# Side-chain swaps in a nanobody against ParE

The target is the plasmid stabilization system protein ParE from Prolixibacter.

Target sequence: MTQRKVILTPKAENEFSQLRKFLSGEWSPRVGTNLERKIDWLLEELVQNPESFPTTTSGDYHVARPGRTTSVFFTFDDREICIQSIVDTRLNPKVNNS

Starting nanobody, numbered sequentially along the chain: EVQLAESGGGLVEPGGSLRLSCAASGRYFVILSMGWGRQAPGKQRELVATISFTGFTDYVDSVKGRFTISRDNAKNTVYLQMNSLKPEDTAVYYCNAKAVTPSGKKENSWGQGTQVTVSS

A model of the two together, with the target as the first chain:
Amino acid sequence: MTQRKVILTPKAENEFSQLRKFLSGEWSPRVGTNLERKIDWLLEELVQNPESFPTTTSGDYHVARPGRTTSVFFTFDDREICIQSIVDTRLNPKVNNS
Amino acid sequence: EVQLAESGGGLVEPGGSLRLSCAASGRYFVILSMGWGRQAPGKQRELVATISFTGFTDYVDSVKGRFTISRDNAKNTVYLQMNSLKPEDTAVYYCNAKAVTPSGKKENSWGQGTQVTVSS
Repeated sequence: MTQRKVILTPKAENEFSQLRKFLSGEWSPRVGTNLERKIDWLLEELVQNPESFPTTTSGDYHVARPGRTTSVFFTFDDREICIQSIVDTRLNPKVNNS
Repeated sequence: EVQLAESGGGLVEPGGSLRLSCAASGRYFVILSMGWGRQAPGKQRELVATISFTGFTDYVDSVKGRFTISRDNAKNTVYLQMNSLKPEDTAVYYCNAKAVTPSGKKENSWGQGTQVTVSS
């Protein structure tokens, strides 16, 4: 029985917000739209088989890669899939200046 | 299934502002996108603003720069801040949600609507 809901941690919400602003500001809207579609497909896959995604080396998280530069880390139990973090290498290559 | 409850409509003068809210409840796995459509008398409903699960927004040209959509995923609530309102914005505004149900099926839901009237 798949009765789970998807939730975001506050950390993940902030990371998505930063990524969204970066892609909209520094990249074209098309890049943001492509990532959005891949996230939607990831969410649809999670309803069925979250356990099929590989774990991190520590075993603490499952990891999904909806795009070439993007990793989404999550945990799950019988009731929830909790998106813990998103990391994108496009944000990493330089110092984040306000 | 997803149930949607709108609020915040009303009567306002041209140039004024309103903020619409919509809360989603019911049975869903995830709400992929939320948005607002509007329908003026005698016209077809048009989707005017959407926001994805990850916060990406889209607007029709006629409202860009005036309307701002936002979403609180923890509350499954979407907001539409409408500024610089014009008489042509007069319509019933409907909340929209596209969701994945616990069985994995996609569901497109609309609320009951809230009237926005812009008139001097």

All structures and outcomes here are model predictions, and none has been tested by experiment.

## Y28->N + F56->L + P102->A

In the starting nanobody, our first reference, Y28 rests against target K5, F56 lies across target R20, G32 and E36, and P102 grazes target T2, Q3 and V47. This variant ranks lower and has no reliable pose. All three side chains shrink, so lost contact surface is a possible cause.

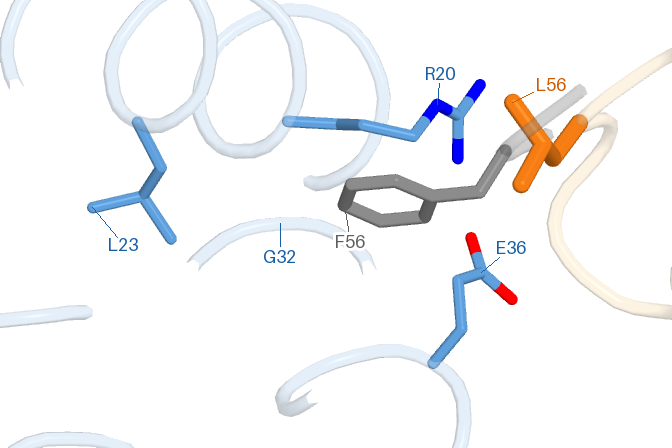
F56->L beside target R20, G32 and E36, with the old side chain gray, the new one orange and target residues blue. Here and below, any dashes link polar atoms that lie close in one sampled model; the description keeps to bonds found in a majority of the models.

## Y28->D + F29->Y + T101->V

In CDR1, Y28 meets target K5, while F29 nestles among target R4, V6, L46, V47 and I81 and forms a backbone hydrogen bond with V6. Binder T101 brushes target V47. The modelled interface deteriorates.

The pose shifts: D28 makes a backbone hydrogen bond to target Q3, Y29 only skims Q3, and V101 still brushes V47. Losing the backbone pairing with target V6 may outweigh the new contacts.

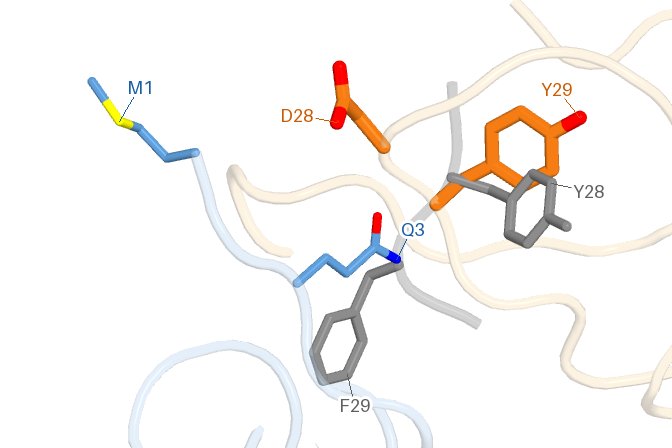
F29->Y and Y28->D near target M1 and Q3, with the old binder overlaid on the new pose.

## L32->Y + S52->H + V100->M

Binder L32 contacts target D40 and L43, S52 meets target E36, and V100 meets target V47. Predicted affinity is much lower, and the nanobody cannot be placed confidently. Three larger side chains may crowd the target helix that carries these partners.

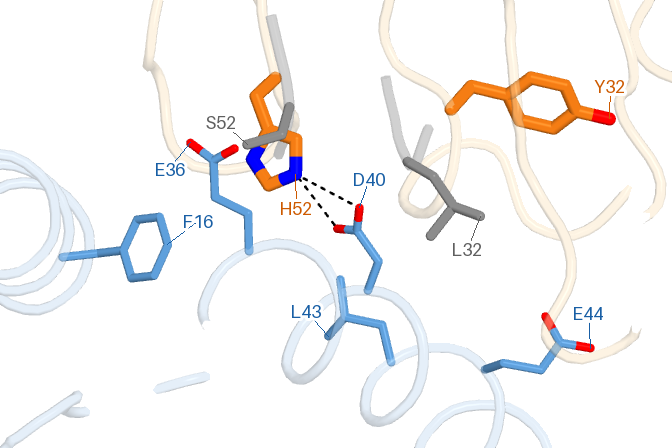
S52->H and L32->Y near target E36, D40 and L43.

## Y28->R + F53->M + G55->F

Binder Y28 touches target K5, F53 sits against target V6, L8 and L43, and the G55 backbone hydrogen-bonds to target R20. The swaps are predicted to be severely damaging, leaving the pose uncertain. Flexible methionine may fill the hydrophobic patch less well than a flat ring.

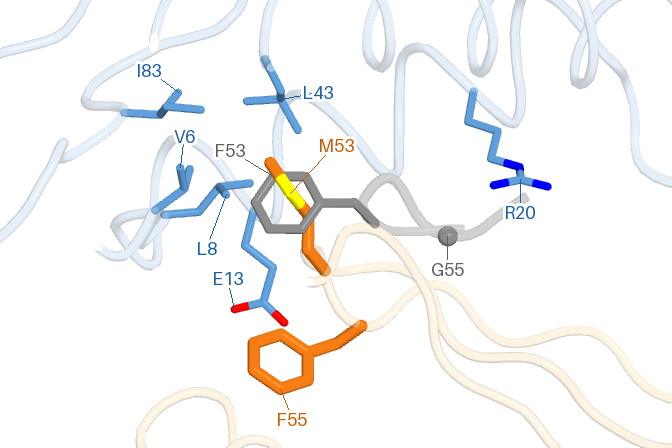
F53->M and G55->F with target V6, L8, R20 and L43.

## Y28->D + F29->S + P102->L

Binder Y28 and F29 lie along the target's first strand, at K5 and V6, and P102 lightly meets target T2, Q3 and V47. The variant ranks lower. Without a dependable pose, there are no contacts to explain why.

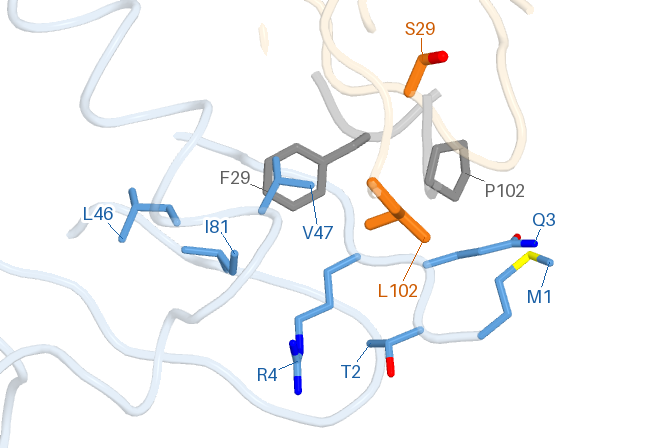
F29->S and P102->L near target Q3, R4 and V47.

## G26->S + F29->I + L32->I

Binder G26 just reaches target K5, F29 pairs with target V6, and L32 leans on target D40 and L43. These swaps are predicted to impair binding greatly, and no convincing pose emerges. They look conservative, but isoleucine branches next to the backbone and serine lacks glycine's flexibility, so CDR1 may change shape.

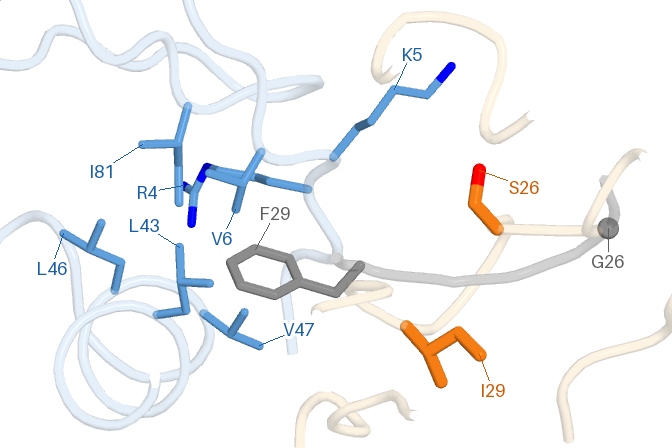
F29->I and G26->S near target K5, V6 and V47.

## F29->D + V100->N + K106->T

Binder F29 and V100 both contact target V47, with F29 also paired to V6, and K106 forms a salt bridge with target E44. Predicted affinity is far lower, with no trustworthy placement. Threonine cannot supply that salt bridge, although its share of the loss is unknown.

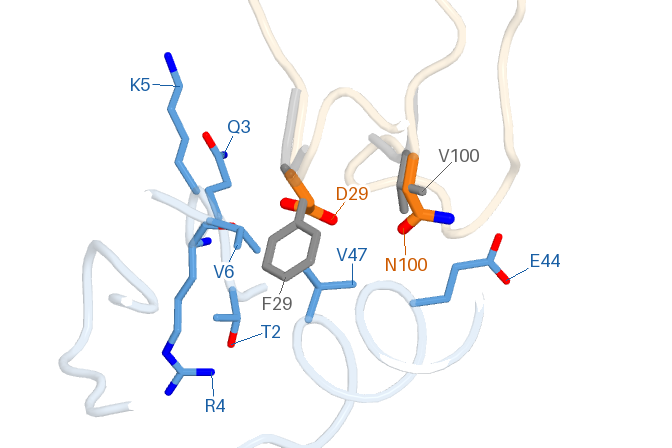
F29->D and V100->N near target V6, E44 and V47.

## F29->V + T54->Y + V100->S

Binder F29 and V100 share target V47. T54 touches target F16 and I39, and its backbone hydrogen-bonds to R20. The variant ranks lower, and its pose is unresolved. Tyrosine may be too bulky for the space threonine occupies.

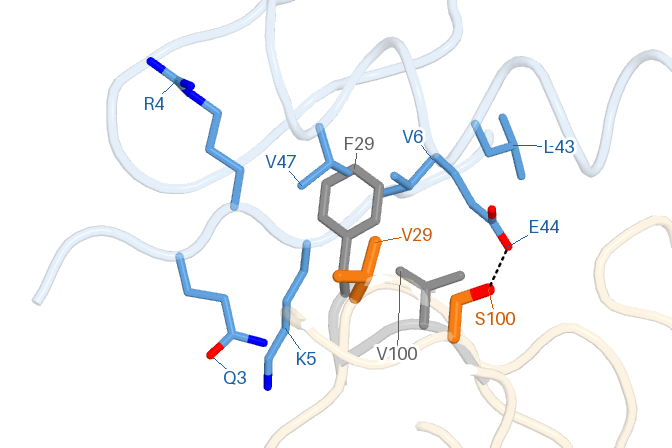
F29->V and V100->S beside target V6, L43 and V47.

## F29->D + G55->Y + F56->W

Binder F29 occupies the site around target V6 and V47, G55 offers only its backbone to target R20, and F56 covers target R20, G32 and E36. The combination is predicted to improve binding and becomes the reference.

D29 keeps the backbone bond to target V6 and the contact with V47, so the ring is not essential here. Y55 retains the bond to target R20 and now both touches and hydrogen-bonds to E13. W56 spreads a larger ring over the same three partners. These CDR2 changes plausibly offset the losses, which include binder R27's bond to target Q3 and binder T54's contact with target I39. F29->D also appears in a much lower-ranking variant, so its companions matter.

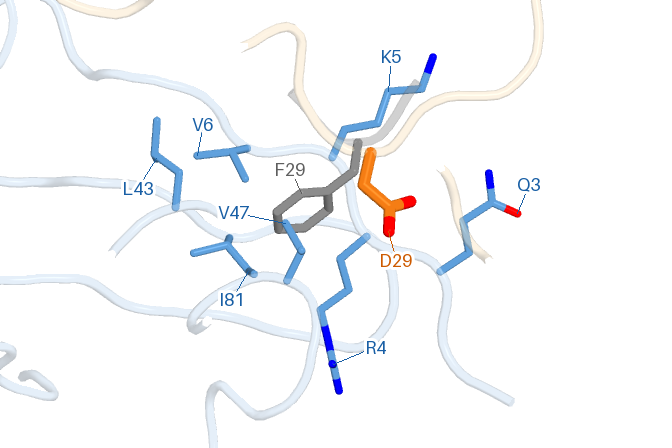
F29->D among target R4, V6 and V47.

## D29->K + L32->P + F53->Y

Binder D29 pairs with target V6, L32 contacts target D40 and L43, and F53 rests on target V6, L8 and L43. The variant ranks far below the reference and lacks a credible pose. Proline may distort CDR1, while tyrosine may push a hydroxyl into nonpolar surroundings.

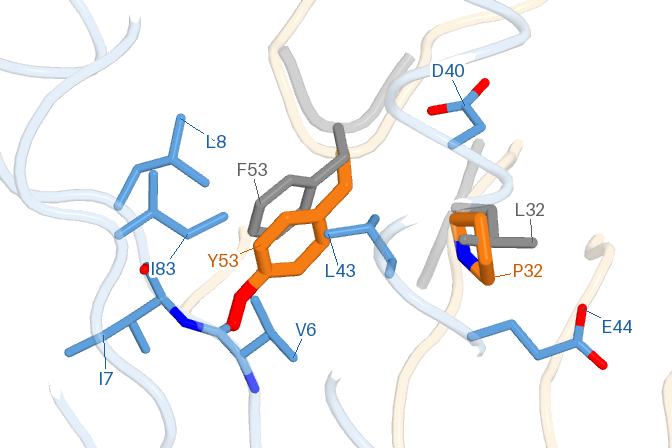
F53->Y and L32->P near target V6, L8, D40 and L43.

## Y28->Q + Y55->I + V100->Y

Binder Y28 now only grazes target Q3 and K5, Y55 hydrogen-bonds to target E13, and V100 skims target E44, V47 and Q48. Predicted affinity is much lower, and the binding geometry is uncertain. Isoleucine cannot reproduce the hydroxyl's bond to E13, which may contribute.

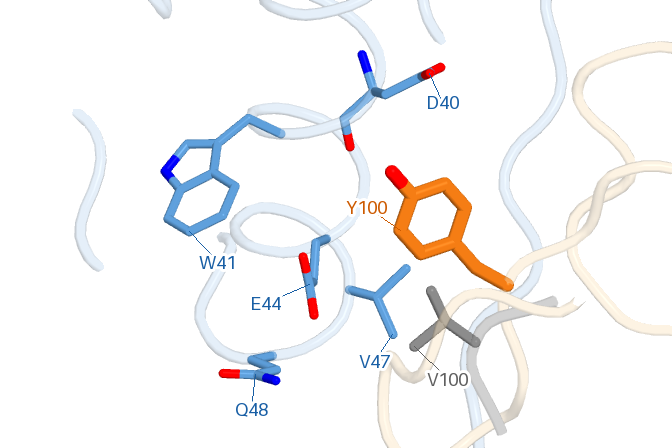
V100->Y near target E44, V47 and Q48.

## L32->E + F53->L + V100->P

Binder L32 and F53 share target L43, L32 also meets D40, and V100 lightly touches target V47 and its neighbours. The set is predicted to be highly damaging and yields no firm pose. Glutamate could be repelled by target D40, and leucine offers less surface than phenylalanine.

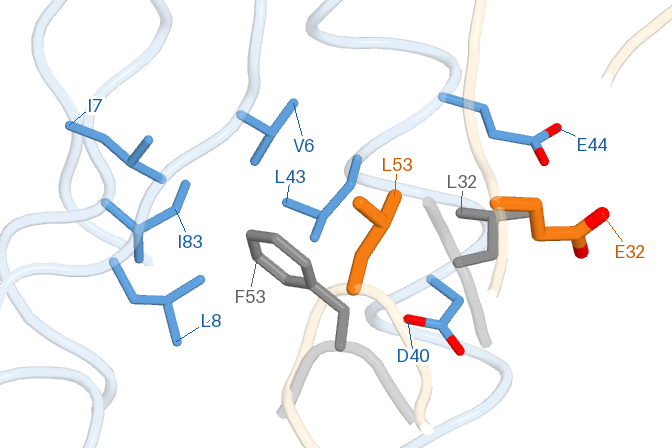
F53->L and L32->E with target L8, D40 and L43.

## F53->E + Y55->E + K106->H

Binder F53 covers the hydrophobic patch, Y55 bonds to target E13, and K106 pairs with target E44. The variant ranks far lower and cannot be docked reliably. Charge is a likely reason: one carboxylate would face nonpolar residues, another would approach E13, and mostly neutral histidine replaces a positive lysine.

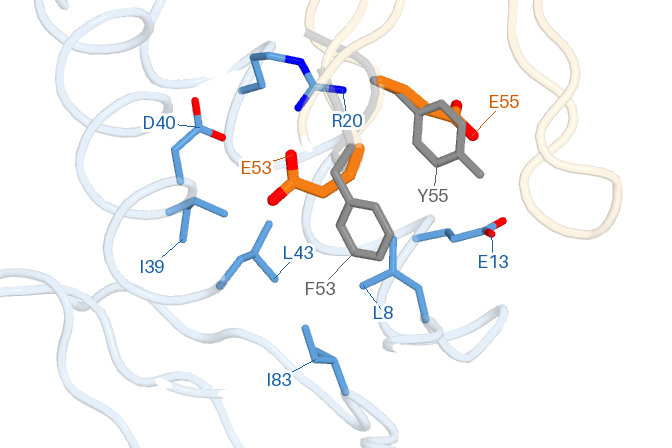
F53->E and Y55->E near target L8, E13 and L43, with the variant overlaid on the earlier design's pose.

## W56->Y + P102->K + K106->T

Binder W56 spans target R20, G32 and E36, P102 touches target Q3, and K106 makes the salt bridge to target E44. The modelled interface deteriorates.

Y56 keeps target R20 and E36 but loses G32, K102 still touches target Q3, and T106 hardly reaches target E44. Binder K98 gains a salt bridge with target D40, apparently too little to compensate.

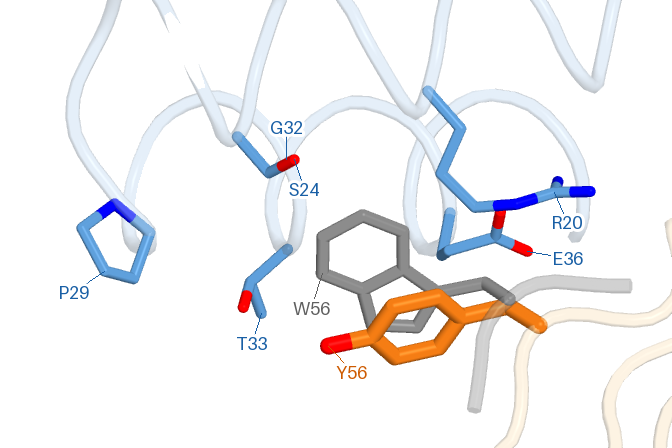
W56->Y beside target R20, G32 and E36.

## R27->Y + Y28->F + L32->S

Binder R27 has no stable partner, Y28 brushes target Q3 and K5, and L32 lies against target D40 and L43. The swaps are predicted to be advantageous, and this variant becomes the reference.

Y27 hydrogen-bonds to the backbone of target M1 and rests against Q3. The F28 backbone bonds to target Q3 and K5, and S32 bonds to target D40. Binder D29 adds contact with target Q3 and a bond to the R4 backbone, while binder P102 reaches target M1. The gain probably reflects a closer fit along the target's N-terminus and a small polar partner for D40, though no swap is tested alone.

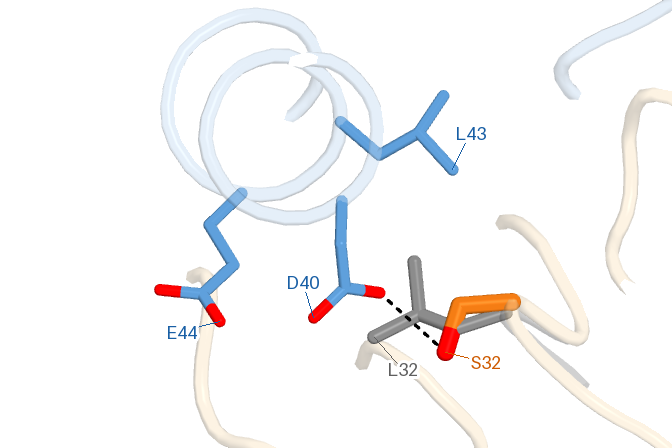
L32->S near target D40, L43 and E44.

## F53->S + S103->G + G104->P

Binder F53 contacts target V6, I7, L8 and L43. In CDR3, S103 grazes target M1 and Q48, and G104 grazes target E44, V47 and Q48. Predicted affinity is far lower, with no secure pose. Serine would leave the hydrophobic patch largely uncovered, and the other swaps may reshape CDR3.

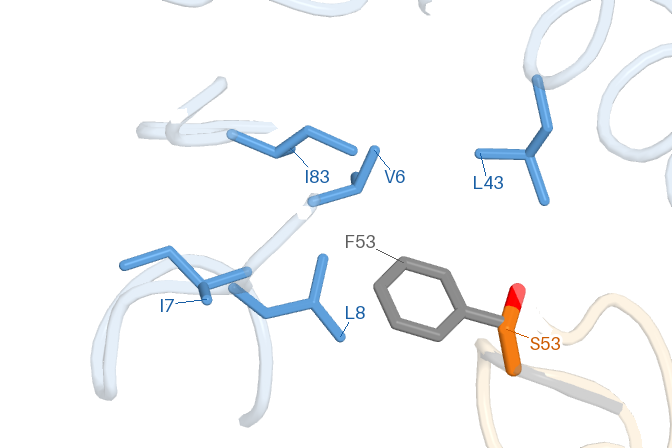
F53->S near target V6, I7, L8 and L43, with the variant overlaid on the earlier design's pose.

## F53->H + W56->Y + V100->P

Binder F53 sits on that same patch, W56 covers target R20, G32 and E36, and V100 contacts target E44 and V47. The swaps are predicted to impair binding severely, and the pose is again in doubt. Histidine keeps a ring at position 53 but is probably too polar for this site.

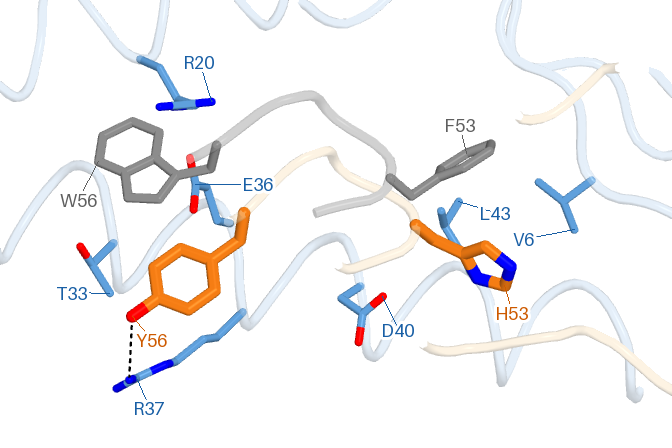
F53->H and W56->Y near target V6, R20, E36 and L43.

## The final design

The best design carries R27->Y + Y28->F + F29->D + L32->S + G55->Y + F56->W. It ranks far higher than the start, with moderate confidence in its predicted interface.

Final sequence: EVQLAESGGGLVEPGGSLRLSCAASGYFDVISSMGWGRQAPGKQRELVATISFTYWTDYVDSVKGRFTISRDNAKNTVYLQMNSLKPEDTAVYYCNAKAVTPSGKKENSWGQGTQVTVSS

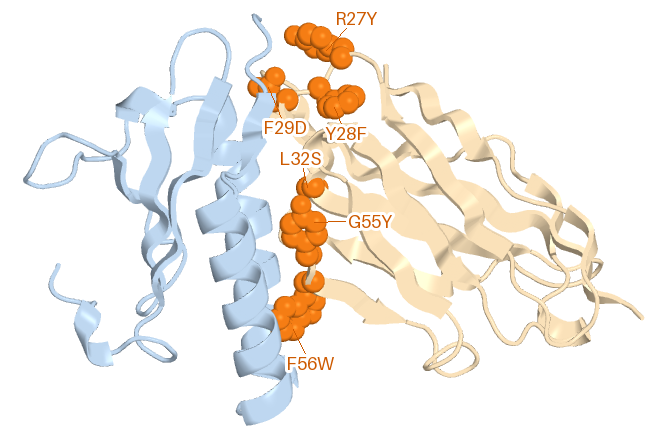
The final complex, with the target pale blue, the binder pale orange and side chains that differ from the start as orange spheres.

## What the predictions favor against ParE

Every swap comes with two others, so these preferences are inferences.

Along target M1 to V6, the predictions favor a CDR1 rich in hydrogen bonds involving the backbone. Binder Y27 and F28 fit here, and position 29 can be aspartate while keeping its pairing with V6.

The hydrophobic patch at target V6, I7, L8 and L43 favors phenylalanine at binder position 53, supported by binder V30. Every variant replacing F53, whether with methionine, tyrosine, leucine, glutamate, serine or histidine, ranks far lower.

Next to it, large aromatics are favored: tyrosine at binder position 55 for target E13, and tryptophan at 56 over target R20, G32 and E36.

The acidic helix face suits small hydroxyl side chains and a positive charge. Binder S52 and T54 bond to target E36, S32 bonds to target D40, and K106 forms salt bridges with D40 and E44. Compact binder V100 meets target E44 and V47, and every variant replacing it ranks lower.

The predictions argue against losing F53 or K106, placing acids opposite target E13 or D40, crowding positions 32 and 52, and adding prolines to the contact loops.